# Fitting a nanobody to primosomal replication protein N

A lone tryptophan sits on a helix of primosomal replication protein N from Gammaproteobacteria, beside a group of leucines and the strand that ends the chain. This is the surface our nanobody is modelled against. Every structure and every change in binding described here is computed, with nothing measured.

Target sequence: MNRLHLTGTLGKVPKLETSPSGIEHLQLVIEHRSMQPEAGMNRQSYVRIQVVLSGEGLQHWLEKLTVGCEVLAEGFLHRHEDSNGSPRLVLHAQHLELI

Starting nanobody: QVQLVESGGGSVQPGESLRLSCQASGRLSDFAIVAWYRQAPGKQRELVARIFDFGTEEYGDSAWGRFTISRDNTRNTVYLQMTSLNVEDTAVYYCNGRIRGGGRIVELEDYWGRGTQVTVSS

Structure prediction before any mutation:
């Protein structure tokens, strides 16, 4: 099972990139803060994660997905490497809700 | 059209408990999110608690540790159990429901109740 639900706010202006095949990739950054029970205590959870949503007809969403808007992303985690070969986790969103 | 009707508001003293109810005219299970918001005079409406269709609960800073949201799909009712009330909890409490639209990216469609007054006075 590789399924993640994450709520948070957009931390930077989204970018839209189109591959040579014509597939659009909407790039987001989600910031999340919460209190989580762990080992009988409350822990502050802080996450800043890159999110990608891929598909078609995504251009019109750039105007609505502003910094600070709250979203729920649902998808799976995948390991990416940057241009230096350094690993990072990216949330591949299969569904995104403006909440 | 879906309707949400709050009940259970009233006047209580500091330290007391109160349980709010919100009844949906349709199936409660059709909502992606059900929530309680509140608005005190002269203040912005703020999230108190919400529950997602996948079962996760989230609480606003003012409610965390004192309030509990729950849902009963068989009675089409969502509840807010409030404990350790103080005067700062005085507000109109609103039930909110959000239904998914179509597509991979959606804006949820909002439904609001009329509100129920909670007054905490010494």
């Amino acid at each position: 099972m590789n399924r993640l639900h994450l709520t948070g706010t957009l931390g930077k202006v989204p970018k839209l990139e189109t591959s040579p095949s014509g597939i659009e990739h909407l790039q987001l950054v989600i910031e999340h803060r919460s209190m989580q029970p762990e080992a009988g205590m409350n822990r502050q959870s802080y996450v800043r994660i890159q999110v990608v949503l891929s598909g078609e007809g995504l251009q019109h969403w750039l105007e609505k997905l502003t910094v600070g808007c709250e979203v729920l992303a649902e998808g799976f985690l995948h390991r990416h490497e940057d241009s230096n070969g350094s690993p990072r986790l990216v949330l591949h969103a299969q569904h995104l809700e403006l909440i | 059209q879906v309707q949400l009707v709050e009940s259970g508001g009233g006047s209580v003293q500091p330290g007391e408990s109160l349980r709010l109810s919100c009844q949906a005219s349709g199936r409660l299970s059709d909502f992606a999110i059900v929530a309680w918001y509140r608005q005190a005079p002269g203040k912005q409406r703020e999230l108190v608690a919400r529950i997602f269709d996948f079962g996760t609960e989230e609480y606003g800073d003012s409610a965390w540790g004192r309030f509990t949201i729950s849902r009963d799909n068989t009675r089409n009712t969502v509840y807010l159990q409030m404990t350790s009330l103080n005067v700062e909890d005085t507000a109109v409490y609103y039930c909110n429901g959000r239904i998914r639209g179509g597509g991979r990216i959606v804006e949820l469609e909002d439904y609001w109740g009329r509100g129920t007054q909670v007054t905490v006075s010494s």

Residues are numbered sequentially along each chain, without an antibody numbering scheme. Edits are always to the nanobody, and each variant is compared with the parent sequence, meaning the best design so far.

## The terminal strand and the neighbouring sheet

Problem: Val106 in CDR3 rests on target His95 and Glu97, while its backbone hydrogen-bonds to target Leu96 and Leu98. What does Val106Ser do?

Solution: It is predicted to strengthen binding and joins the parent sequence. Serine keeps those backbone bonds but gives up the packing, and nanobody Arg104 loses its bond to target His95. A small polar group may suit these polar neighbours, though the lost contacts do not explain the gain.

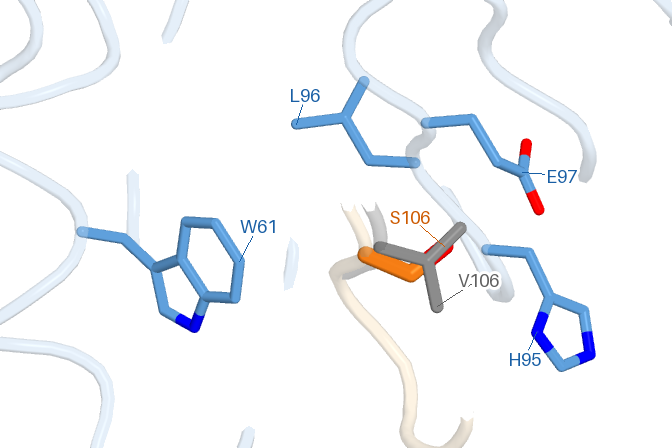
Val106Ser near target His95, Leu96 and Glu97, with the old side chain gray, the new one orange and target residues blue. Throughout, dashed lines are the polar contacts of just the one model drawn; the text counts only contacts that most of the models share.

Problem: Phe54 in CDR2 lies against target His5 and Leu72. How does Phe54Thr fare?

Solution: The predicted effect is damaging. Threonine only grazes target His5, probably because it is too short to cover the patch beneath the ring.

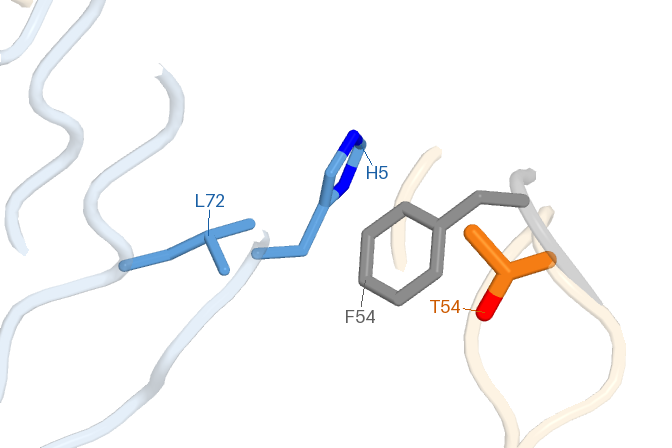
Phe54Thr beside target His5 and Leu72.

Problem: Ile33 in CDR1 meets the target's last residue, Ile99. What follows from Ile33Asp?

Solution: Binding is predicted to weaken sharply, and no reliable complex emerges. A carboxylate is presumably a poor partner for a hydrocarbon side chain.

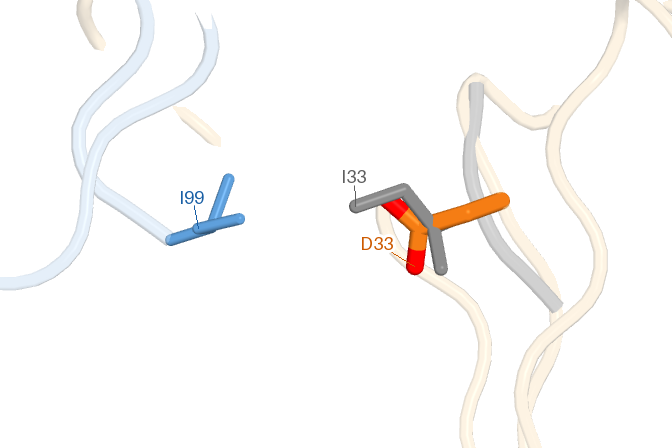
Ile33Asp, laid onto the parent's pose, beside target Ile99.

## CDR3 between helix and strand

Problem: Phe52 contacts target Thr7 and Leu72, and Ile105 contacts target Leu53, Trp61 and Leu96. Glu107 lies against target Trp61, Lys64 and Leu98, forming a salt bridge with the lysine. What happens with Phe52Leu, Ile105Val and Glu107Asp together?

Solution: This variant is predicted to be severely damaging, leaving the pose uncertain. Each side chain shrinks, which may loosen the fit, but no single edit can be blamed.

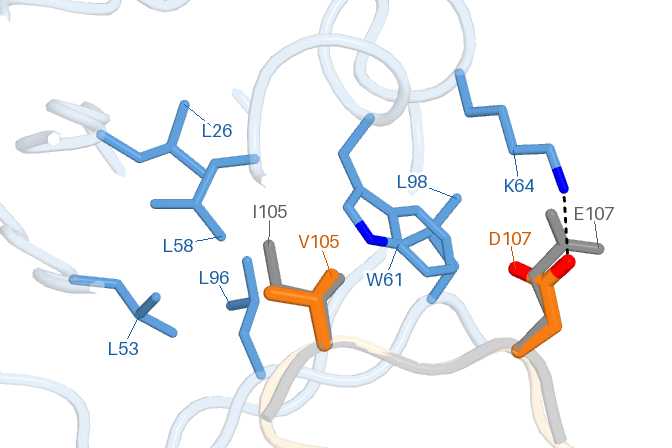
Ile105Val and Glu107Asp near target Leu53, Trp61, Lys64 and Leu98.

Problem: Arg104 hydrogen-bonds to the backbone of target Ser54 and pairs its own backbone with target Leu96. How does Arg104Ser compare?

Solution: It is predicted to be tolerated, with no clear gain, so the parent stays. Only the backbone pairing remains, suggesting that arginine's side chain contributes little.

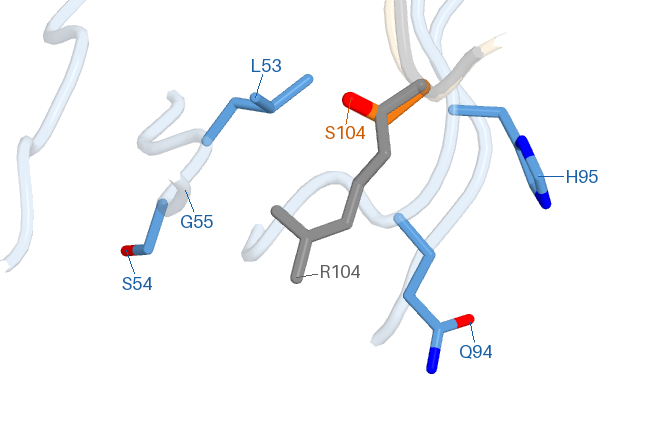
Arg104Ser near target Leu53, Ser54 and His95.

Problem: Arg104 and Ser106 pair with the target's terminal strand, and Ile105 between them reaches target Trp61 and nearby leucines. What comes of Arg104Gly, Ile105Val and Ser106Leu?

Solution: The prediction is much weaker binding, without a dependable pose. Added flexibility, reduced packing or crowding at the strand could each contribute.

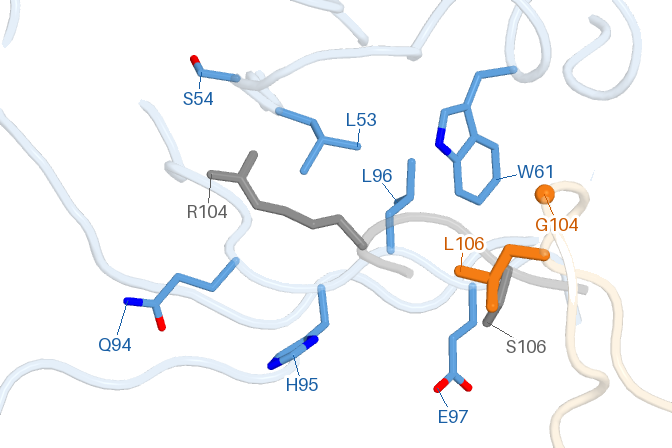
Arg104Gly and Ser106Leu near target Ser54, His95, Leu96 and Glu97.

Problem: Arg100 forms a salt bridge with target Glu97, Arg104 bonds to target Ser54 and Leu96, and Ile105 sits against target Trp61. What about Arg100Lys, Arg104Asn and Ile105Trp?

Solution: Together they are predicted to be highly damaging, and the nanobody cannot be placed with confidence. Tryptophan may be too bulky here, although the other edits cloud that reading.

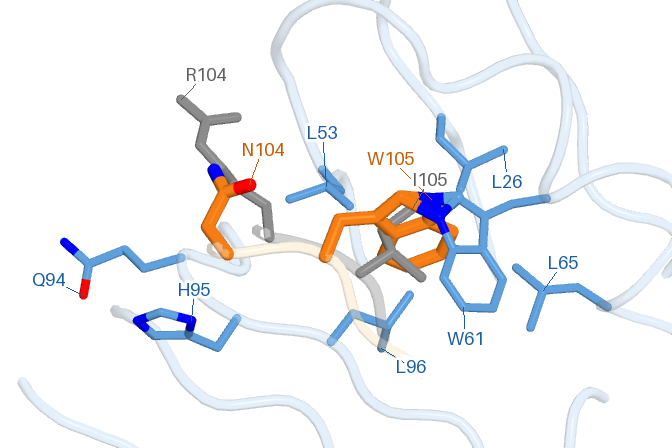
Arg104Asn and Ile105Trp near target Leu53, Trp61 and Leu96.

Problem: Leu108 lies against target Glu97 and Ile99. What does Leu108Met change?

Solution: Binding is predicted to strengthen greatly, and the edit is carried forward. Methionine retains both neighbours and adds a backbone hydrogen bond to target Leu98. Elsewhere, Arg98 meets target Ile99 and Gly101 bonds to target Glu97, while Phe52 leaves target Leu72 and Arg100 trades its salt bridge with target Glu97 for one with Glu74. The flexible, unbranched side chain may let CDR3 settle closer along the strand.

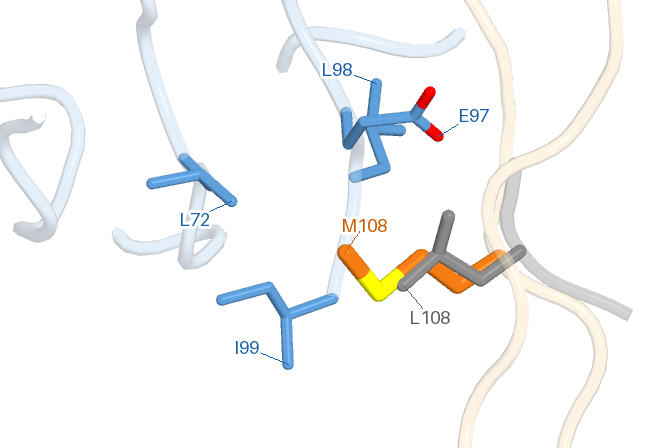
Leu108Met among target Leu72, Glu97, Leu98 and Ile99.

## CDR2 and the flanks of CDR3

Problem: Phe54 covers target His5 and Leu72, Arg100 bridges to target Glu74, and Arg104 bonds to target Ser54 and Leu96. How do Phe54Tyr, Arg100His and Arg104Lys perform?

Solution: They are predicted to weaken binding. Lysine keeps arginine's bonds and adds contact with target Leu53, but tyrosine loses target Leu72, and histidine replaces the salt bridge with a hydrogen bond to target Glu97. Ile105 also slips off target Leu96. Any of these losses might contribute.

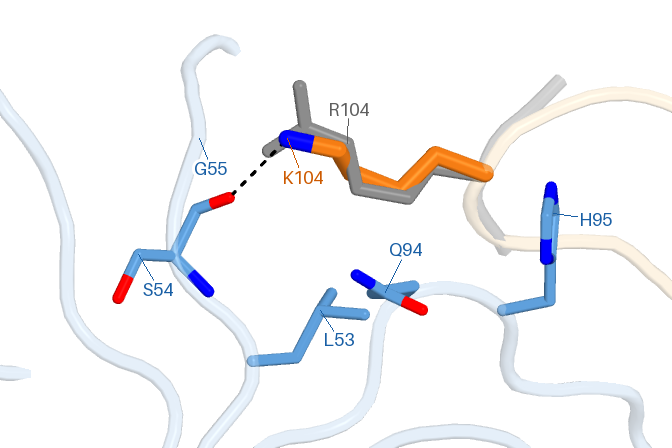
Arg104Lys near target Leu53, Ser54 and Gln94.

Problem: Glu58 in CDR2 now only brushes target Thr7 and His32. What is the effect of Glu58Leu?

Solution: The edit is predicted to be damaging. Leucine makes similarly faint contact with target Thr7 and Ser34, so the contacts offer little explanation. It may simply leave a hydrophobic group exposed to water.

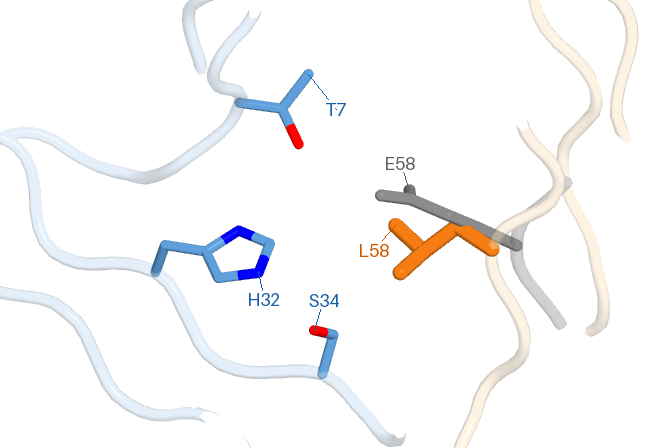
Glu58Leu near target Thr7, His32 and Ser34.

Problem: Glu107 touches target Trp61 and Leu98 and forms a salt bridge with target Lys64. Where does Glu107Gln leave things?

Solution: Binding is predicted to be essentially unchanged, and the edit is not kept. Glutamine loses the salt bridge and tryptophan contact but stays against target Leu98 and hydrogen-bonds to its backbone, perhaps an even exchange.

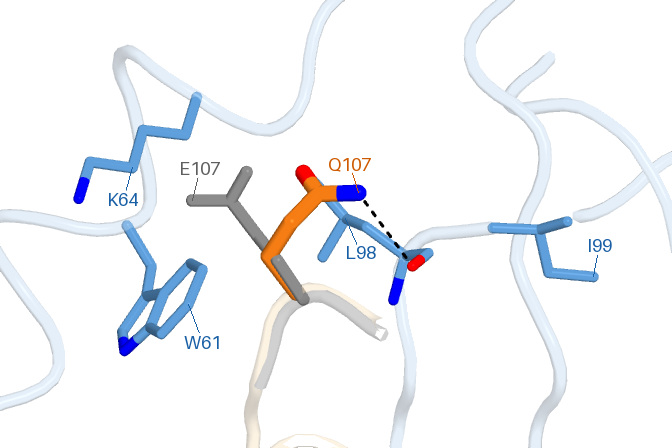
Glu107Gln near target Trp61, Lys64 and Leu98.

Problem: Phe54 rests on target His5 and Leu72, Ile105 on target Leu53, Trp61 and Leu96, and Glu107 on target Trp61 and Leu98. What results from Phe54Val, Ile105Leu and Glu107Asp?

Solution: Weaker binding is predicted. Valine scarcely reaches target His5, leucine loses target Leu53, and aspartate loses target Leu98 while keeping the salt bridge to Lys64. Thinner nonpolar packing is a plausible shared cause.

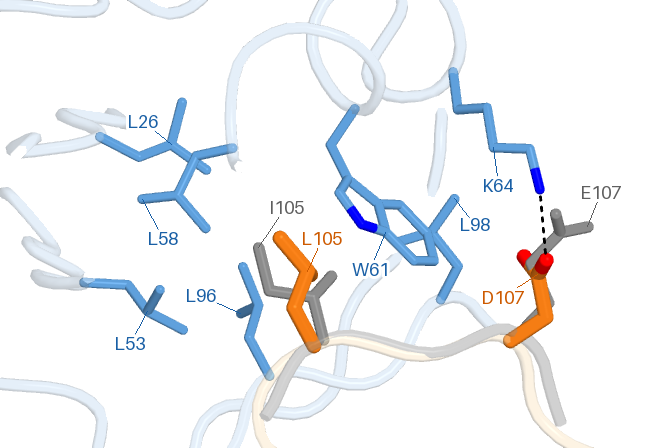
Ile105Leu and Glu107Asp near target Leu53, Trp61, Lys64 and Leu98.

## The CDR3 turn and its neighbours

Problem: Gly103 makes only glancing contact with target His95. What does Gly103Ser bring?

Solution: It is predicted to be tolerated but no better, leaving the parent in place. Serine merely skims target His95 and Glu97, so this position seems to have room to spare.

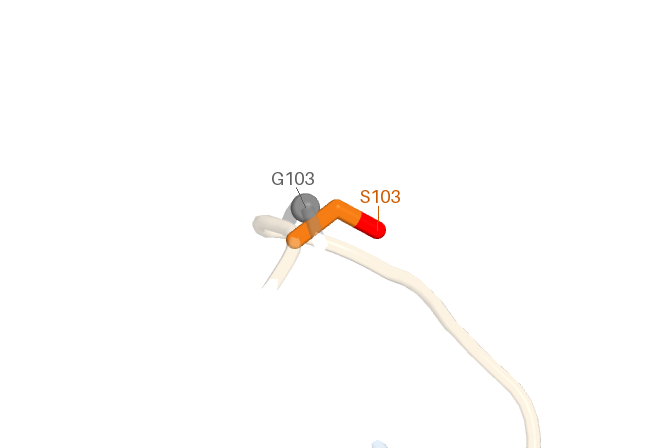
Gly103Ser, with no target residue close enough to be drawn.

Problem: Arg100 bridges to target Glu74, Arg104 bonds to target Ser54 and Leu96, and Ile105 nestles by target Trp61. How do Arg100His, Arg104Phe and Ile105Met fare?

Solution: The combination is predicted to weaken binding. Phenylalanine spreads over target Leu53, Ser54, Leu58 and Gln94, and methionine additionally reaches target Leu26, yet histidine again forfeits the salt bridge. That loss may outweigh the extra packing, though the edits are not separated.

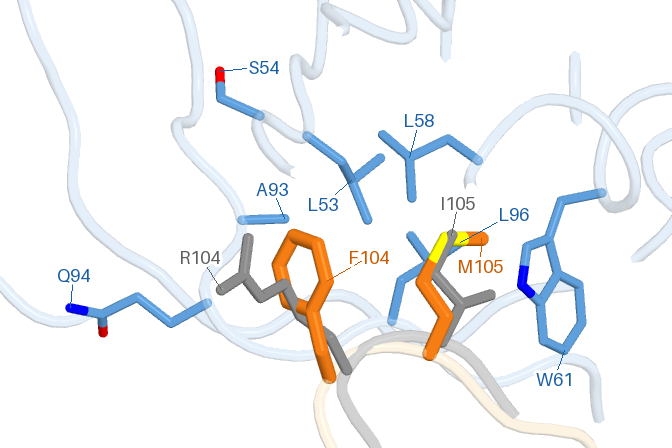
Arg104Phe and Ile105Met near target Leu53, Leu58, Trp61 and Gln94.

Problem: Gly103 skims target His95, Arg104 bonds to target Ser54 and Leu96, and Glu107 contacts target Trp61, Lys64 and Leu98. What do Gly103Arg, Arg104Leu and Glu107Arg do?

Solution: This variant is predicted to be advantageous and becomes the parent sequence. The backbone of Arg103 bonds to target His95, Leu104 settles against target Leu53, Leu58 and Gln94, and Arg107 keeps only target Leu98. Gly102 gains a backbone bond to target Glu97, while Ser106 loses a bond to that glutamate and Ile105 leaves target Leu96. New packing and backbone bonding may offset the losses, but the credit belongs to the set.

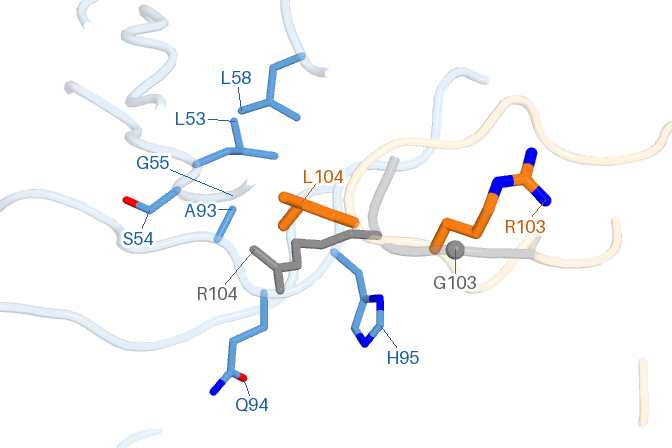
Gly103Arg and Arg104Leu near target Leu53, Leu58, Gln94 and His95.

Problem: Arg100 lies along target Glu97 and forms a salt bridge with target Glu74. What happens with Arg100Leu?

Solution: A large loss of binding is predicted, with no trustworthy pose. Leucine cannot pair with either carboxylate, which probably makes it a poor fit for this acidic patch.

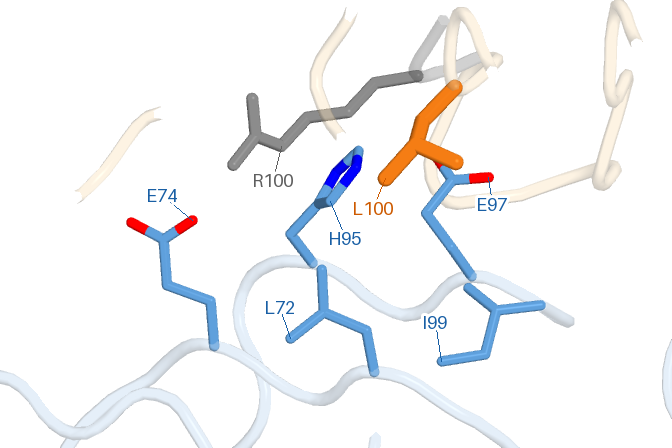
Arg100Leu near target Glu74, His95 and Glu97.

Problem: Gly102 hydrogen-bonds through its backbone to target Glu97. How does Gly102Ser compare?

Solution: It is predicted to be very damaging. Serine holds no stable contact with the target, and Met108 loses target Ile99, although Ile105 regains target Leu96. The turn may need a backbone shape that glycine adopts most easily.

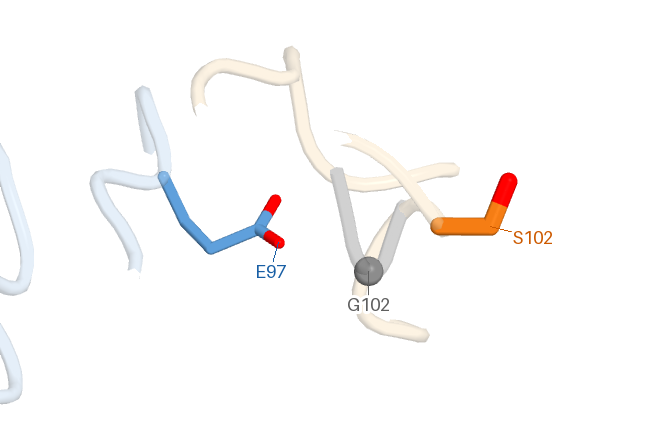
Gly102Ser beside target Glu97.

## The whole interface

The best design carries Gly103Arg, Arg104Leu, Val106Ser, Glu107Arg and Leu108Met. It has a confidently modelled interface and is predicted to bind much more strongly than the starting nanobody.

Final nanobody: QVQLVESGGGSVQPGESLRLSCQASGRLSDFAIVAWYRQAPGKQRELVARIFDFGTEEYGDSAWGRFTISRDNTRNTVYLQMTSLNVEDTAVYYCNGRIRGGRLISRMEDYWGRGTQVTVSS

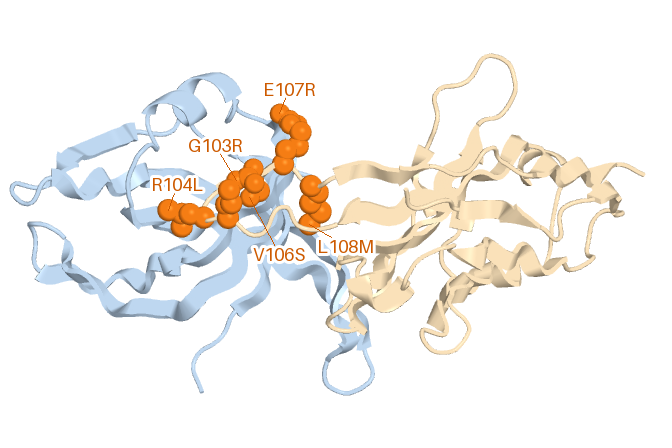
The final complex, with the target pale blue, the nanobody pale orange and side chains that differ from the start as orange spheres.

The predictions favor a CDR3 that runs along the target's terminal strand, with nanobody positions 104, 106 and 108 pairing backbones with target Leu96 and Leu98. Serine suits 106, methionine suits 108, and glycine at 102 lets the turn meet target Glu97. Arg100 faces the acidic target Glu74 and Glu97, and every variant replacing it fares worse in the models, even one with lysine, though only leucine is tried alone.

Around that strand, the predictions favor nonpolar side chains: Ile33 against target Ile99, Phe54 over target His5 and Leu72, and Ile105 against target Leu53 and Trp61, the last supported only by combined edits. Positions 103, 104 and 107 are more forgiving, with arginine, leucine and arginine favored as a group. The changes to avoid are a negative charge at 33, a small side chain at 54, leucine at 58 or 100, and serine at 102.